# Tuning a helical minibinder against a Clostridiales metallophosphoesterase

The starting design was an 80-residue minibinder with three helices, set against a metallophosphoesterase from a Clostridiales bacterium. All structures and effects here were computed by comparing predicted interfaces, and none was measured.

Target sequence: MKILVVADIEDRRIYDYYRKEKTKGVELIVSCGDVKADYLDFLMTMVNVPLIYIRGNHDDEFIKHPPLGGICIEDQVYKFKGYNFAGLGGCLRYNNRSKNMNTESEMMFRAAKLFVRSKVKGGIDVLVTHAPAKGYGDLEDLPHRGFDAFNRLMEKTSPMYMFHGHVHKNYAMNVKTELDHPTGTKIVNAFGYQIIDLPDRV

Starting binder: QKVEFSEEEREEFQEDLKDFLEGQLKNMSGFSEKDLKSMKKDAKEIGKDSDFNKGQKKMAKAQIRFLMKLLREEVKKANQ

Structure prediction before any mutation:
């Protein structure tokens, strides 16, 4: 199953300069947050497939003006074509200005609840977050520090992929698009956009 | 989908949840009683999931009650 994954910027290559061949065979759009609702509406229209999303730390406006037709998977296990997608938006709290910021303890509780949902629904294939996992694509500064709760969740569910945003590839020279987690999960920084092929289900 | 869970499966699920939280509960001891009430209210939303069958809802609710019990015990210890 081919997925368009987006985060953090309205990427001109698939916005202003959109061409159908760039998204050929895409079956699902996944947003990792910090993009405008109008951009997500554009992608849904042009690619003409379902969209699932979580919120970034700058997406407070989504409360009032959500992307129409998109499915928020925040704190949910969402099944699509035999794959389980689980969502945990927001970032580590570094001020009190956004409702999409969490302490490590708050995120650990959210992850524990999501773990319960996942065990009942048959697991997690794709973990969708805004912030990175601690130690796997995060930075040392507080706003970009990852959550250990995501490591714990991956340890207990072994997803195929984790998609995240928040850490912009232009911030540091060593920010990689893909990392391997010790669980065998492939961690993808979706800054801008990425096209990901999930393994076929038999 | 699985429609019933055995007592053994329920106990295994509880052990998995304990293992998930291993070493983390002490870091979660700082929640106020107000926080815990809000968290319990939010956690009850799991029973409103339209994709769950009756057995799944019953199991998920039981595990959330167990999670809240563990958390409340840890907060109580920290306040002694």
């Amino acid at each position: 199953m081919k997925i368009l994954v987006v985060a953090d910027i309205e990427d001109r290559r698939i916005y202003d300069y959109y061409r159908k061949e760039k998204t050929k065979g895409v079956e699902l759009i996944v947003s990792c947050g910090d993009v405008k609702a109008d951009y997500l509406d554009f992608l849904m229209t042009m690619v003409n497939v379902p969209l699932i999303y979580i919120r970034g730390n700058h997406d407070d406006e989504f409360i009032k003006h959500p992307p129409l037709g998109g499915i928020c998977i925040e704190d949910q296990v969402y099944k699509f074509k035999g794959y389980n997608f689980a969502g945990l938006g927001g970032c580590l709290r570094y001020n009190n200005r956004s409702k999409n910021m969490n302490t490590e303890s708050e995120m650990m509780f959210r992850a524990a609840k999501l773990f319960v949902r996942s065990k009942v629904k048959g697991g997690i294939d794709v973990l969708v977050t805004h912030a990175p996992a601690k130690g796997y694509g995060d930075l040392e500064d507080l706003p970009h520090r990852g959550f250990d709760a995501f490591n714990r969740l991956m340890e207990k569910t072994s997803p195929m992929y984790m998609f995240h945003g928040h850490v912009h590839k232009n911030y540091a020279m060593n920010v990689k698009t893909e990392l391997d987690h010790p669980t065998g999960t492939k961690i993808v920084n979706a800054f801008g956009y990425q096209i990901i092929d999930l393994p076929d289900r038999v | 989908q699985k429609v019933e869970f055995s007592e053994e499966e329920r106990e295994e699920f509880q052990e998995d949840l304990k293992d998930f939280l291993e070493g983390q509960l002490k870091n979660m001891s700082g929640f106020s009683e107000k926080d815990l009430k809000s968290m319990k209210k939010d956690a009850k939303e799991i029973g409103k999931d339209s994709d769950f069958n009756k057995g799944q809802k019953k199991m998920a609710k039981a595990q959330i009650r167990f999670l809240m019990k563990l958390l409340r015990e840890e907060v109580k210890k920290a306040n002694q």

The binder lay along a target helix that presented the nonpolar M108, F109, A112, F115, V116 and V120, bordered by the basic K113, R117, K119 and K121. Binder F20 reached between that helix and a neighboring one carrying R152, L153 and K156, while binder D16, D19, D49 and D51 formed salt bridges around the rim. Throughout, residues numbered above 100 are the target's, and lower numbers are the binder's unless marked otherwise.

## Q63L

The first mutant replaced Q63, which rested against V116 from the binder's third helix, with leucine. Predicted affinity rose.

L63 kept the same partner. A nonpolar side chain probably suited valine better than an amide, which is costly to bury without a hydrogen bond. Q63L was carried forward.

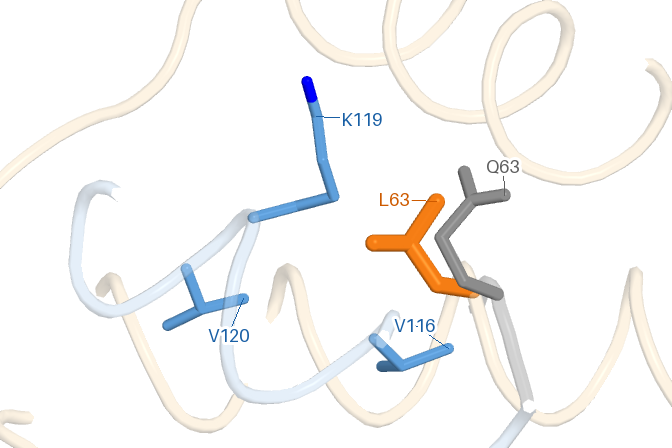
Q63L near target V116, K119 and V120, with the old side chain in gray, the new one in orange and target residues in blue. The close-ups each come from a single predicted structure, whose polar contacts are dashed; the discussion ignores those that don't recur across predictions.

## L67F

L67, a turn further along that helix, lay against F109 and A112 and was changed to phenylalanine. Computed binding went down sharply.

F67 retained only A112, and M68 also came away from F109. The ring apparently fitted poorly among these particular neighbors, so the leucine stayed.

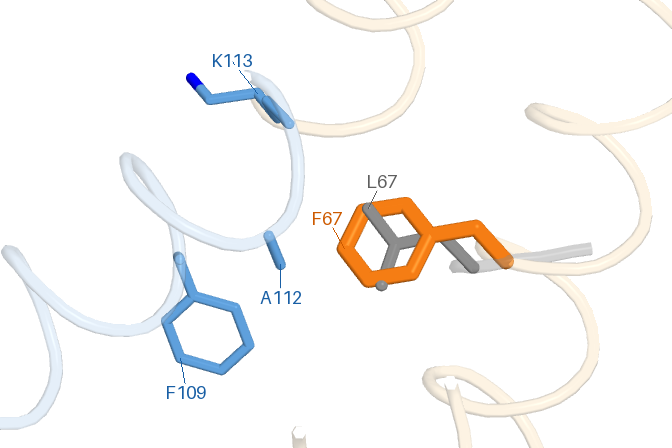
L67F beside target F109, A112 and K113.

## F20W/L21M/F52L/L63K

F20 sat among A111, A112, F115, R152, L153 and K156, while L21 only grazed A112. F52 covered R117, V120 and K121, and L63 met V116. Changing all four was predicted to be very harmful.

No reliable binding mode emerged. Tryptophan may have been too large for the F20 pocket, and lysine brought charge to a nonpolar spot, but neither effect was isolated.

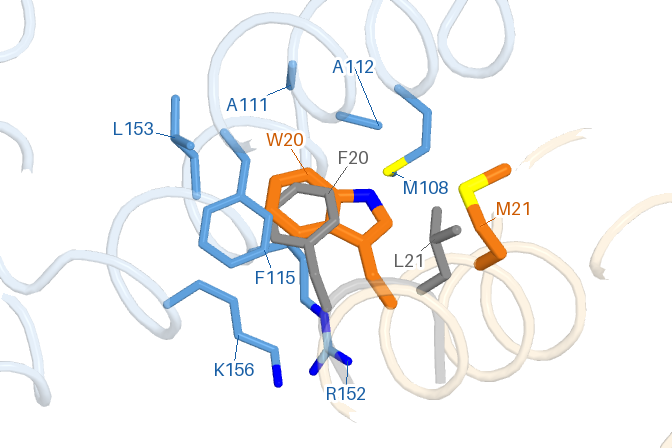
F20W and L21M with target M108, A112, F115, R152 and nearby residues.

## D16E/I46F/A60V/L67F

D16 touched F115 and paired with K119, and I46 in the second helix lay on V116 and R117. A60 hardly reached V116 and V120, and L67 met F109 and A112. With all four enlarged, the modelled interface improved.

E16 kept the salt bridge, F46 added K113, V60 settled against both valines, and F67 spanned M108, F109 and A112. Fuller coverage of the target helix may explain the gain, although no single change can be credited. L67F had been unfavorable alone, so its effect seems to depend on its surroundings. This mutant became the best design so far, with all four changes carried forward.

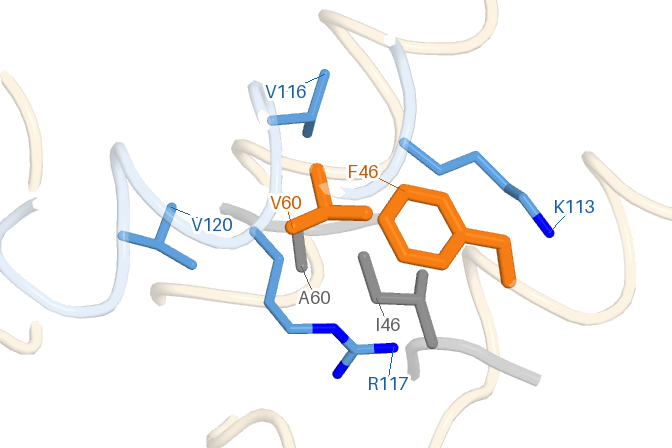
I46F and A60V facing target K113, V116, R117 and V120.

## F13K/L17V/G23S/F52H

In the best design so far, F13 leaned on K119, L17 met F115 and V116, G23 was just within reach of D148 and R152, and F52 covered R117, V120 and K121. Predicted affinity fell steeply when they were replaced.

K13 hydrogen-bonded to the K119 backbone and S23 to E155, but V17 withdrew from its partners and H52 kept only R117. The new polar contacts probably could not repay the lost nonpolar packing.

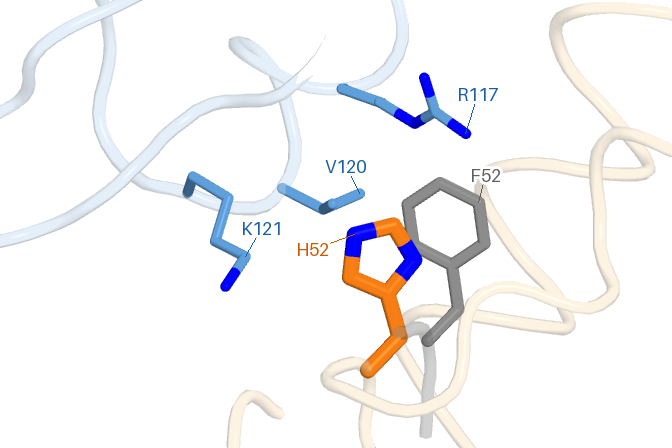
F52H next to target R117, V120 and K121.

## G23D/Q24F/N27E/F52L

This mutant again altered G23 and F52. It also replaced Q24, which hydrogen-bonded to E104 and the A149 backbone while touching M108 and R152, and N27, which hydrogen-bonded to D148. The set was computed to be strongly unfavorable.

D23 gained a salt bridge with R152. However, F24 lay against S105 and M108 without the old hydrogen bonds, E27 had no lasting partner, and L52 held only K121. A ring cannot replace an amide's hydrogen bonds, and D148 may have repelled the glutamate.

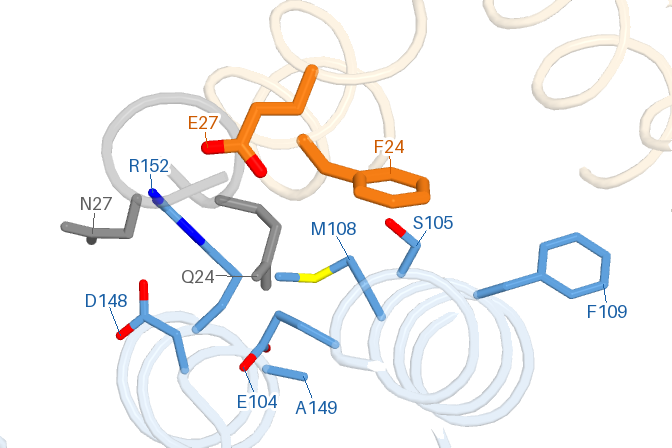
Q24F and N27E among target E104, S105, M108, D148, A149 and R152.

## F13L

F13, in the first helix against K119, was changed on its own to leucine. The modelled interface deteriorated badly.

L13 still touched K119 and added F115, so the local contacts do not explain the drop. Further along, Q24 lost A149 and R152, suggesting that the phenylalanine may help position the whole helix.

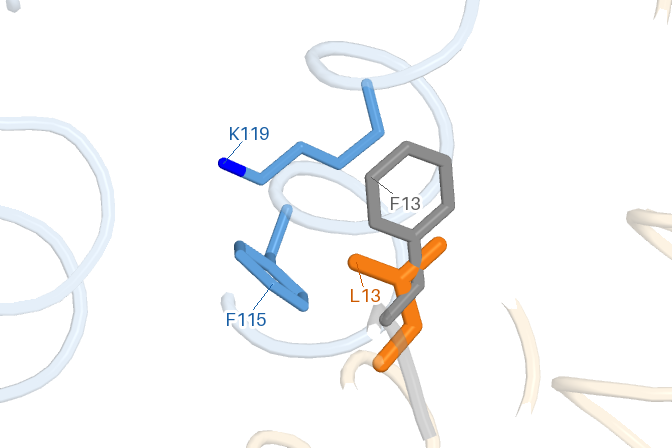
F13L alongside target F115 and K119.

## F5Y/F46L/L63A/I64T

F5 touched V120 from the N-terminal loop, F46 covered K113, V116 and R117, L63 met V116, and I64 met F109. Computed binding went down with these four replaced.

Y5, L46 and A63 kept the same partners, whereas T64 left F109 and only skimmed V116. Three side chains had shrunk, so thinner packing over the target helix is a plausible cause.

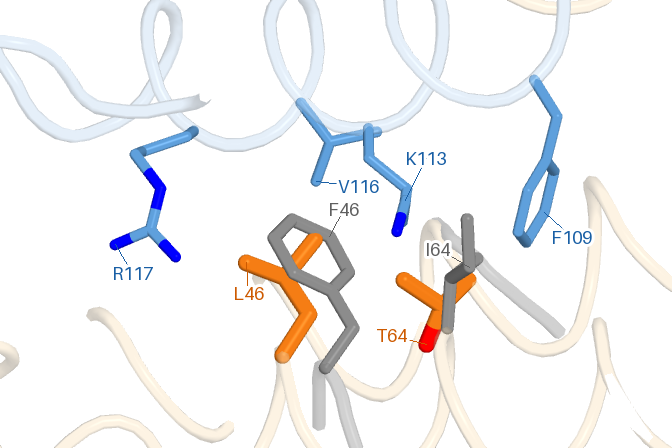
F46L and I64T opposite target F109, K113, V116 and R117.

## D19E/N27D/D51L/M59L

D19 paired with K156, N27 bonded to D148, and M59 rested on V120. D51 formed salt bridges with R117 and K121 and a backbone hydrogen bond to the latter. Changing them together was predicted to do considerable harm.

E19 and L59 preserved their contacts. D27 lost its hold on D148, as one might expect of like charges, and L51 merely brushed K121 and the target's Q76. Those lost polar interactions are the likeliest explanation.

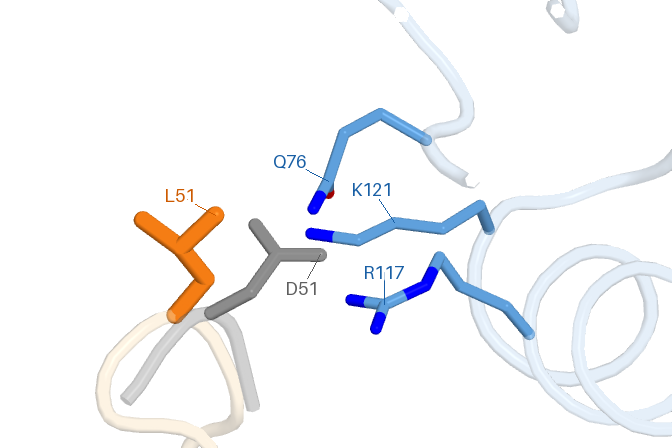
D51L near target Q76, R117 and K121.

## V60A

V60, in contact with V116 and V120, was returned to alanine. Predicted affinity was about the same.

A60 scarcely reached either valine, so that packing seems to have contributed little, and A60V was probably not essential to the earlier gain. The best design so far kept V60.

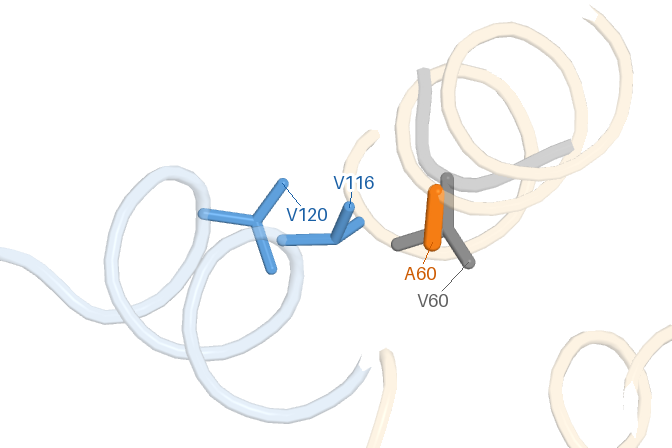
V60A facing target V116 and V120.

## F20Y/M28I/F67M/L71E

F20 now lay among M108, A111, A112, R152, L153 and K156, and M28 touched E104 and S105. F67 spanned M108, F109 and A112, with L71 also on F109. Their replacement was computed to be highly unfavorable.

The binder could no longer be placed with confidence. A hydroxyl in the F20 pocket or a carboxylate against F109 could each be costly to bury, but their effects cannot be separated here.

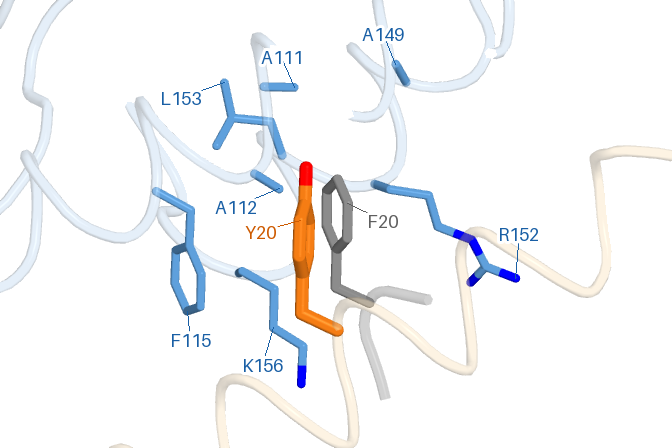
F20Y amid target A111, A112, F115, A149, R152, L153 and K156.

## F5M/M28L/D35E/D49N

Before these changes, F5 met V120, M28 met E104 and S105, D35 was only marginally near S105, and D49 paired with R117. Computed binding dropped a long way.

M5 drifted off the target, L28 kept only S105, and the neutral N49 gave up the salt bridge. E35 hydrogen-bonded to T103 but came close to the like-charged E106. Poorer electrostatics and lost packing may both have contributed.

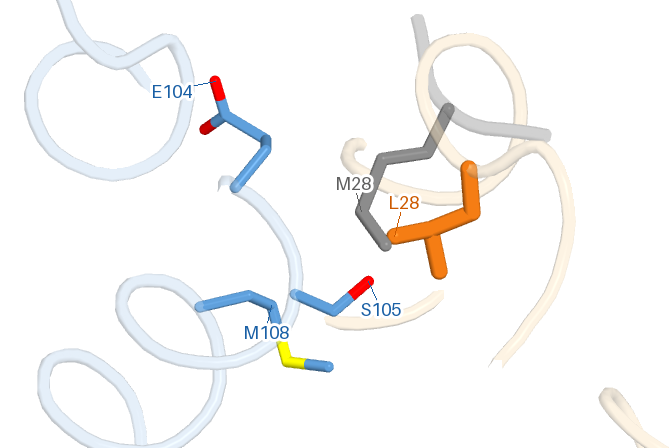
M28L beside target E104, S105 and M108.

## D19Y/L21F/M39W/D51Q

D19 and D51 supplied salt bridges to K156, R117 and K121. L21 lightly touched M108, and M39 lay on S105 and F109. With three aromatics and an amide in their places, predicted affinity fell markedly.

New contacts did form: Y19 reached R152, E155 and K156, F21 met M108, F109 and A112, and Q51 hydrogen-bonded to R117 and the target's Q76. W39 kept the methionine's partners. Losing the salt bridges of both aspartates may have outweighed these additions.

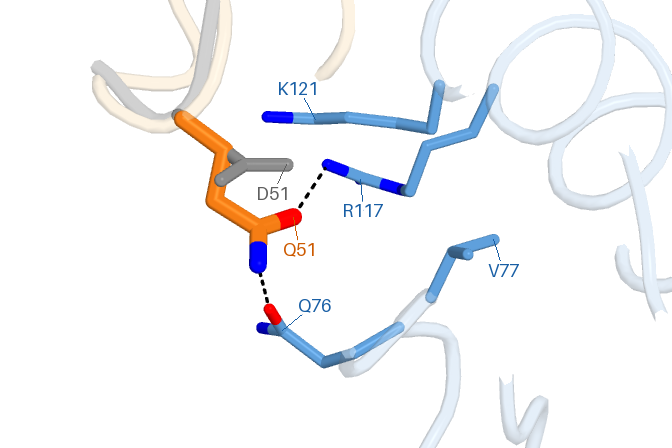
D51Q with target Q76, V77, R117 and K121.

## M39W

Here M39, facing S105 and F109 from the second helix, became tryptophan with nothing else altered. The change was predicted to be harmless, with no real gain.

W39 added M108, so there appeared to be room for a large ring. That suggests the previous mutant suffered mainly from its other changes. M39 was retained.

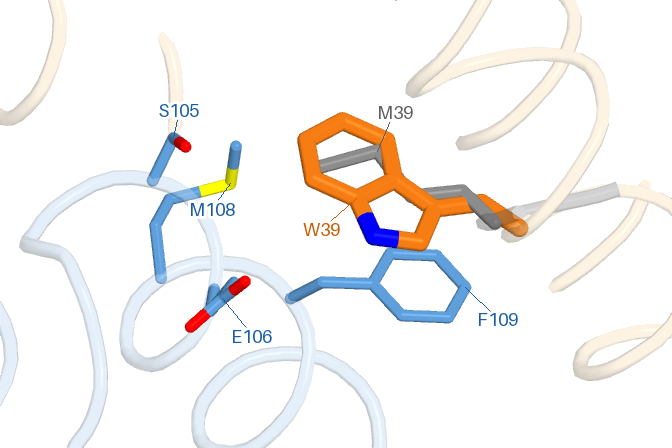
M39W against target S105, E106, M108 and F109.

## D19E/F46M/L63K/L71I

D19 paired with K156, F46 covered K113, V116 and R117, L63 met V116, and L71 met F109. The modelled interface deteriorated severely when all four were changed.

The prediction gave no trustworthy arrangement of the two proteins. Both mutants containing L63K ended this way, which casts suspicion on a positive charge against V116 on an already basic helix, though it was never tried alone.

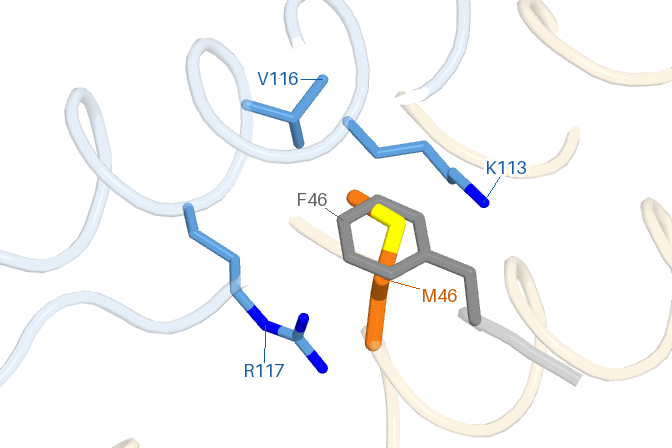
F46M near target K113, V116 and R117.

## E16D/M39I/A43M/I64L

E16 touched F115 and paired with K119, M39 met S105 and F109, A43 only just reached F109, and I64 rested against it. This combination was computed to be unfavorable.

D16 kept the salt bridge and M43 reached K113, but I39 lost S105 and L64 made no consistent contact. As with I64T, position 64 had left F109, hinting that isoleucine's shape matters there.

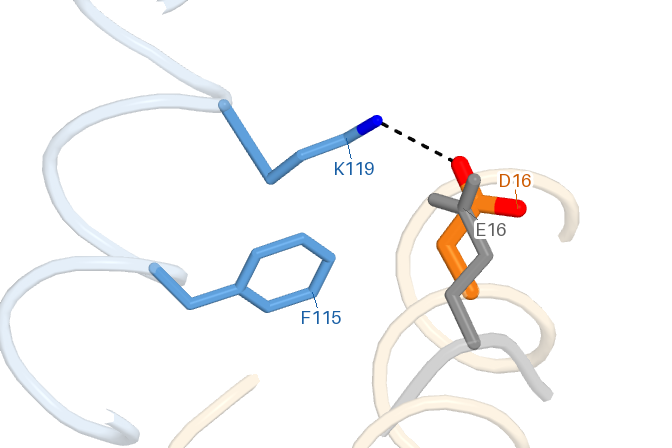
E16D next to target F115 and K119.

## F13M/D35N/Q56D/M68Q

F13 leaned on K119, D35 lay at the fringe of S105, and M68 touched F109. Q56 rested on V120 and hydrogen-bonded to its backbone and to K121. Computed binding went down substantially with these replaced.

The binder shifted on the target. M13 touched V116 and K119, but N35, D56 and Q68 had no stable partners. Aspartate cannot normally donate a hydrogen bond to a backbone carbonyl as glutamine can, and a polar residue at 68 probably suited F109 poorly.

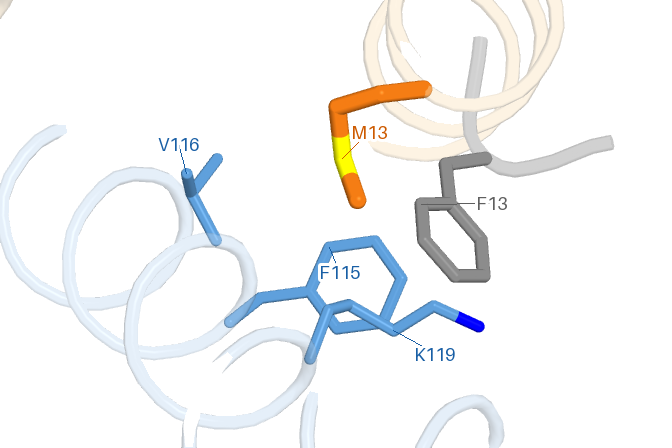
F13M beside target F115, V116 and K119.

## The best design overall

The best design carried D16E/I46F/A60V/Q63L/L67F. Its interface was confidently modelled, and its predicted binding was far better than that of the starting design.

Final binder: QKVEFSEEEREEFQEELKDFLEGQLKNMSGFSEKDLKSMKKDAKEFGKDSDFNKGQKKMVKALIRFFMKLLREEVKKANQ

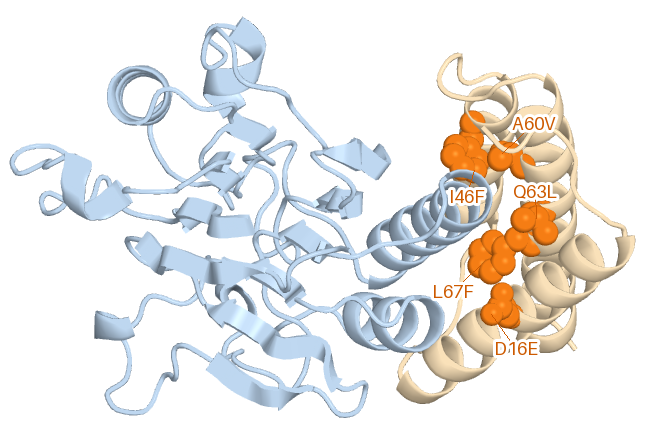
The whole final complex, with the target in pale blue, the binder in pale orange and the side chains that differ from the start as orange spheres.

## What this target wants from a binder

The predictions favor nonpolar coverage of the target helix from M108 to V120. Binder I64, F67, M68 and L71 gathered around F109, while L17, F46 and L63 covered V116 and F52 lay over V120. Leucine over glutamine at 63 was the one gain isolated by a single change, and F67 was favorable only in combination. Positions 39 and 60 were more forgiving, accepting tryptophan and alanine respectively.

They also favor phenylalanine at 13, where even leucine alone was very harmful, and at 20, between the two target helices. Around the rim, they favor acids facing the target's basic residues: E16 with K119, D19 with K156, and D49 and D51 with R117 and K121. The amides Q24, N27 and Q56 supplied hydrogen bonds that seem worth keeping. Apart from position 13, this evidence came from mutants with several changes, so it is less certain.

On the same tentative basis, the predictions argue against charged or polar side chains facing F109 or V116, acids close to D148 or E106, larger rings at 20, and trading salt bridges for extra bulk.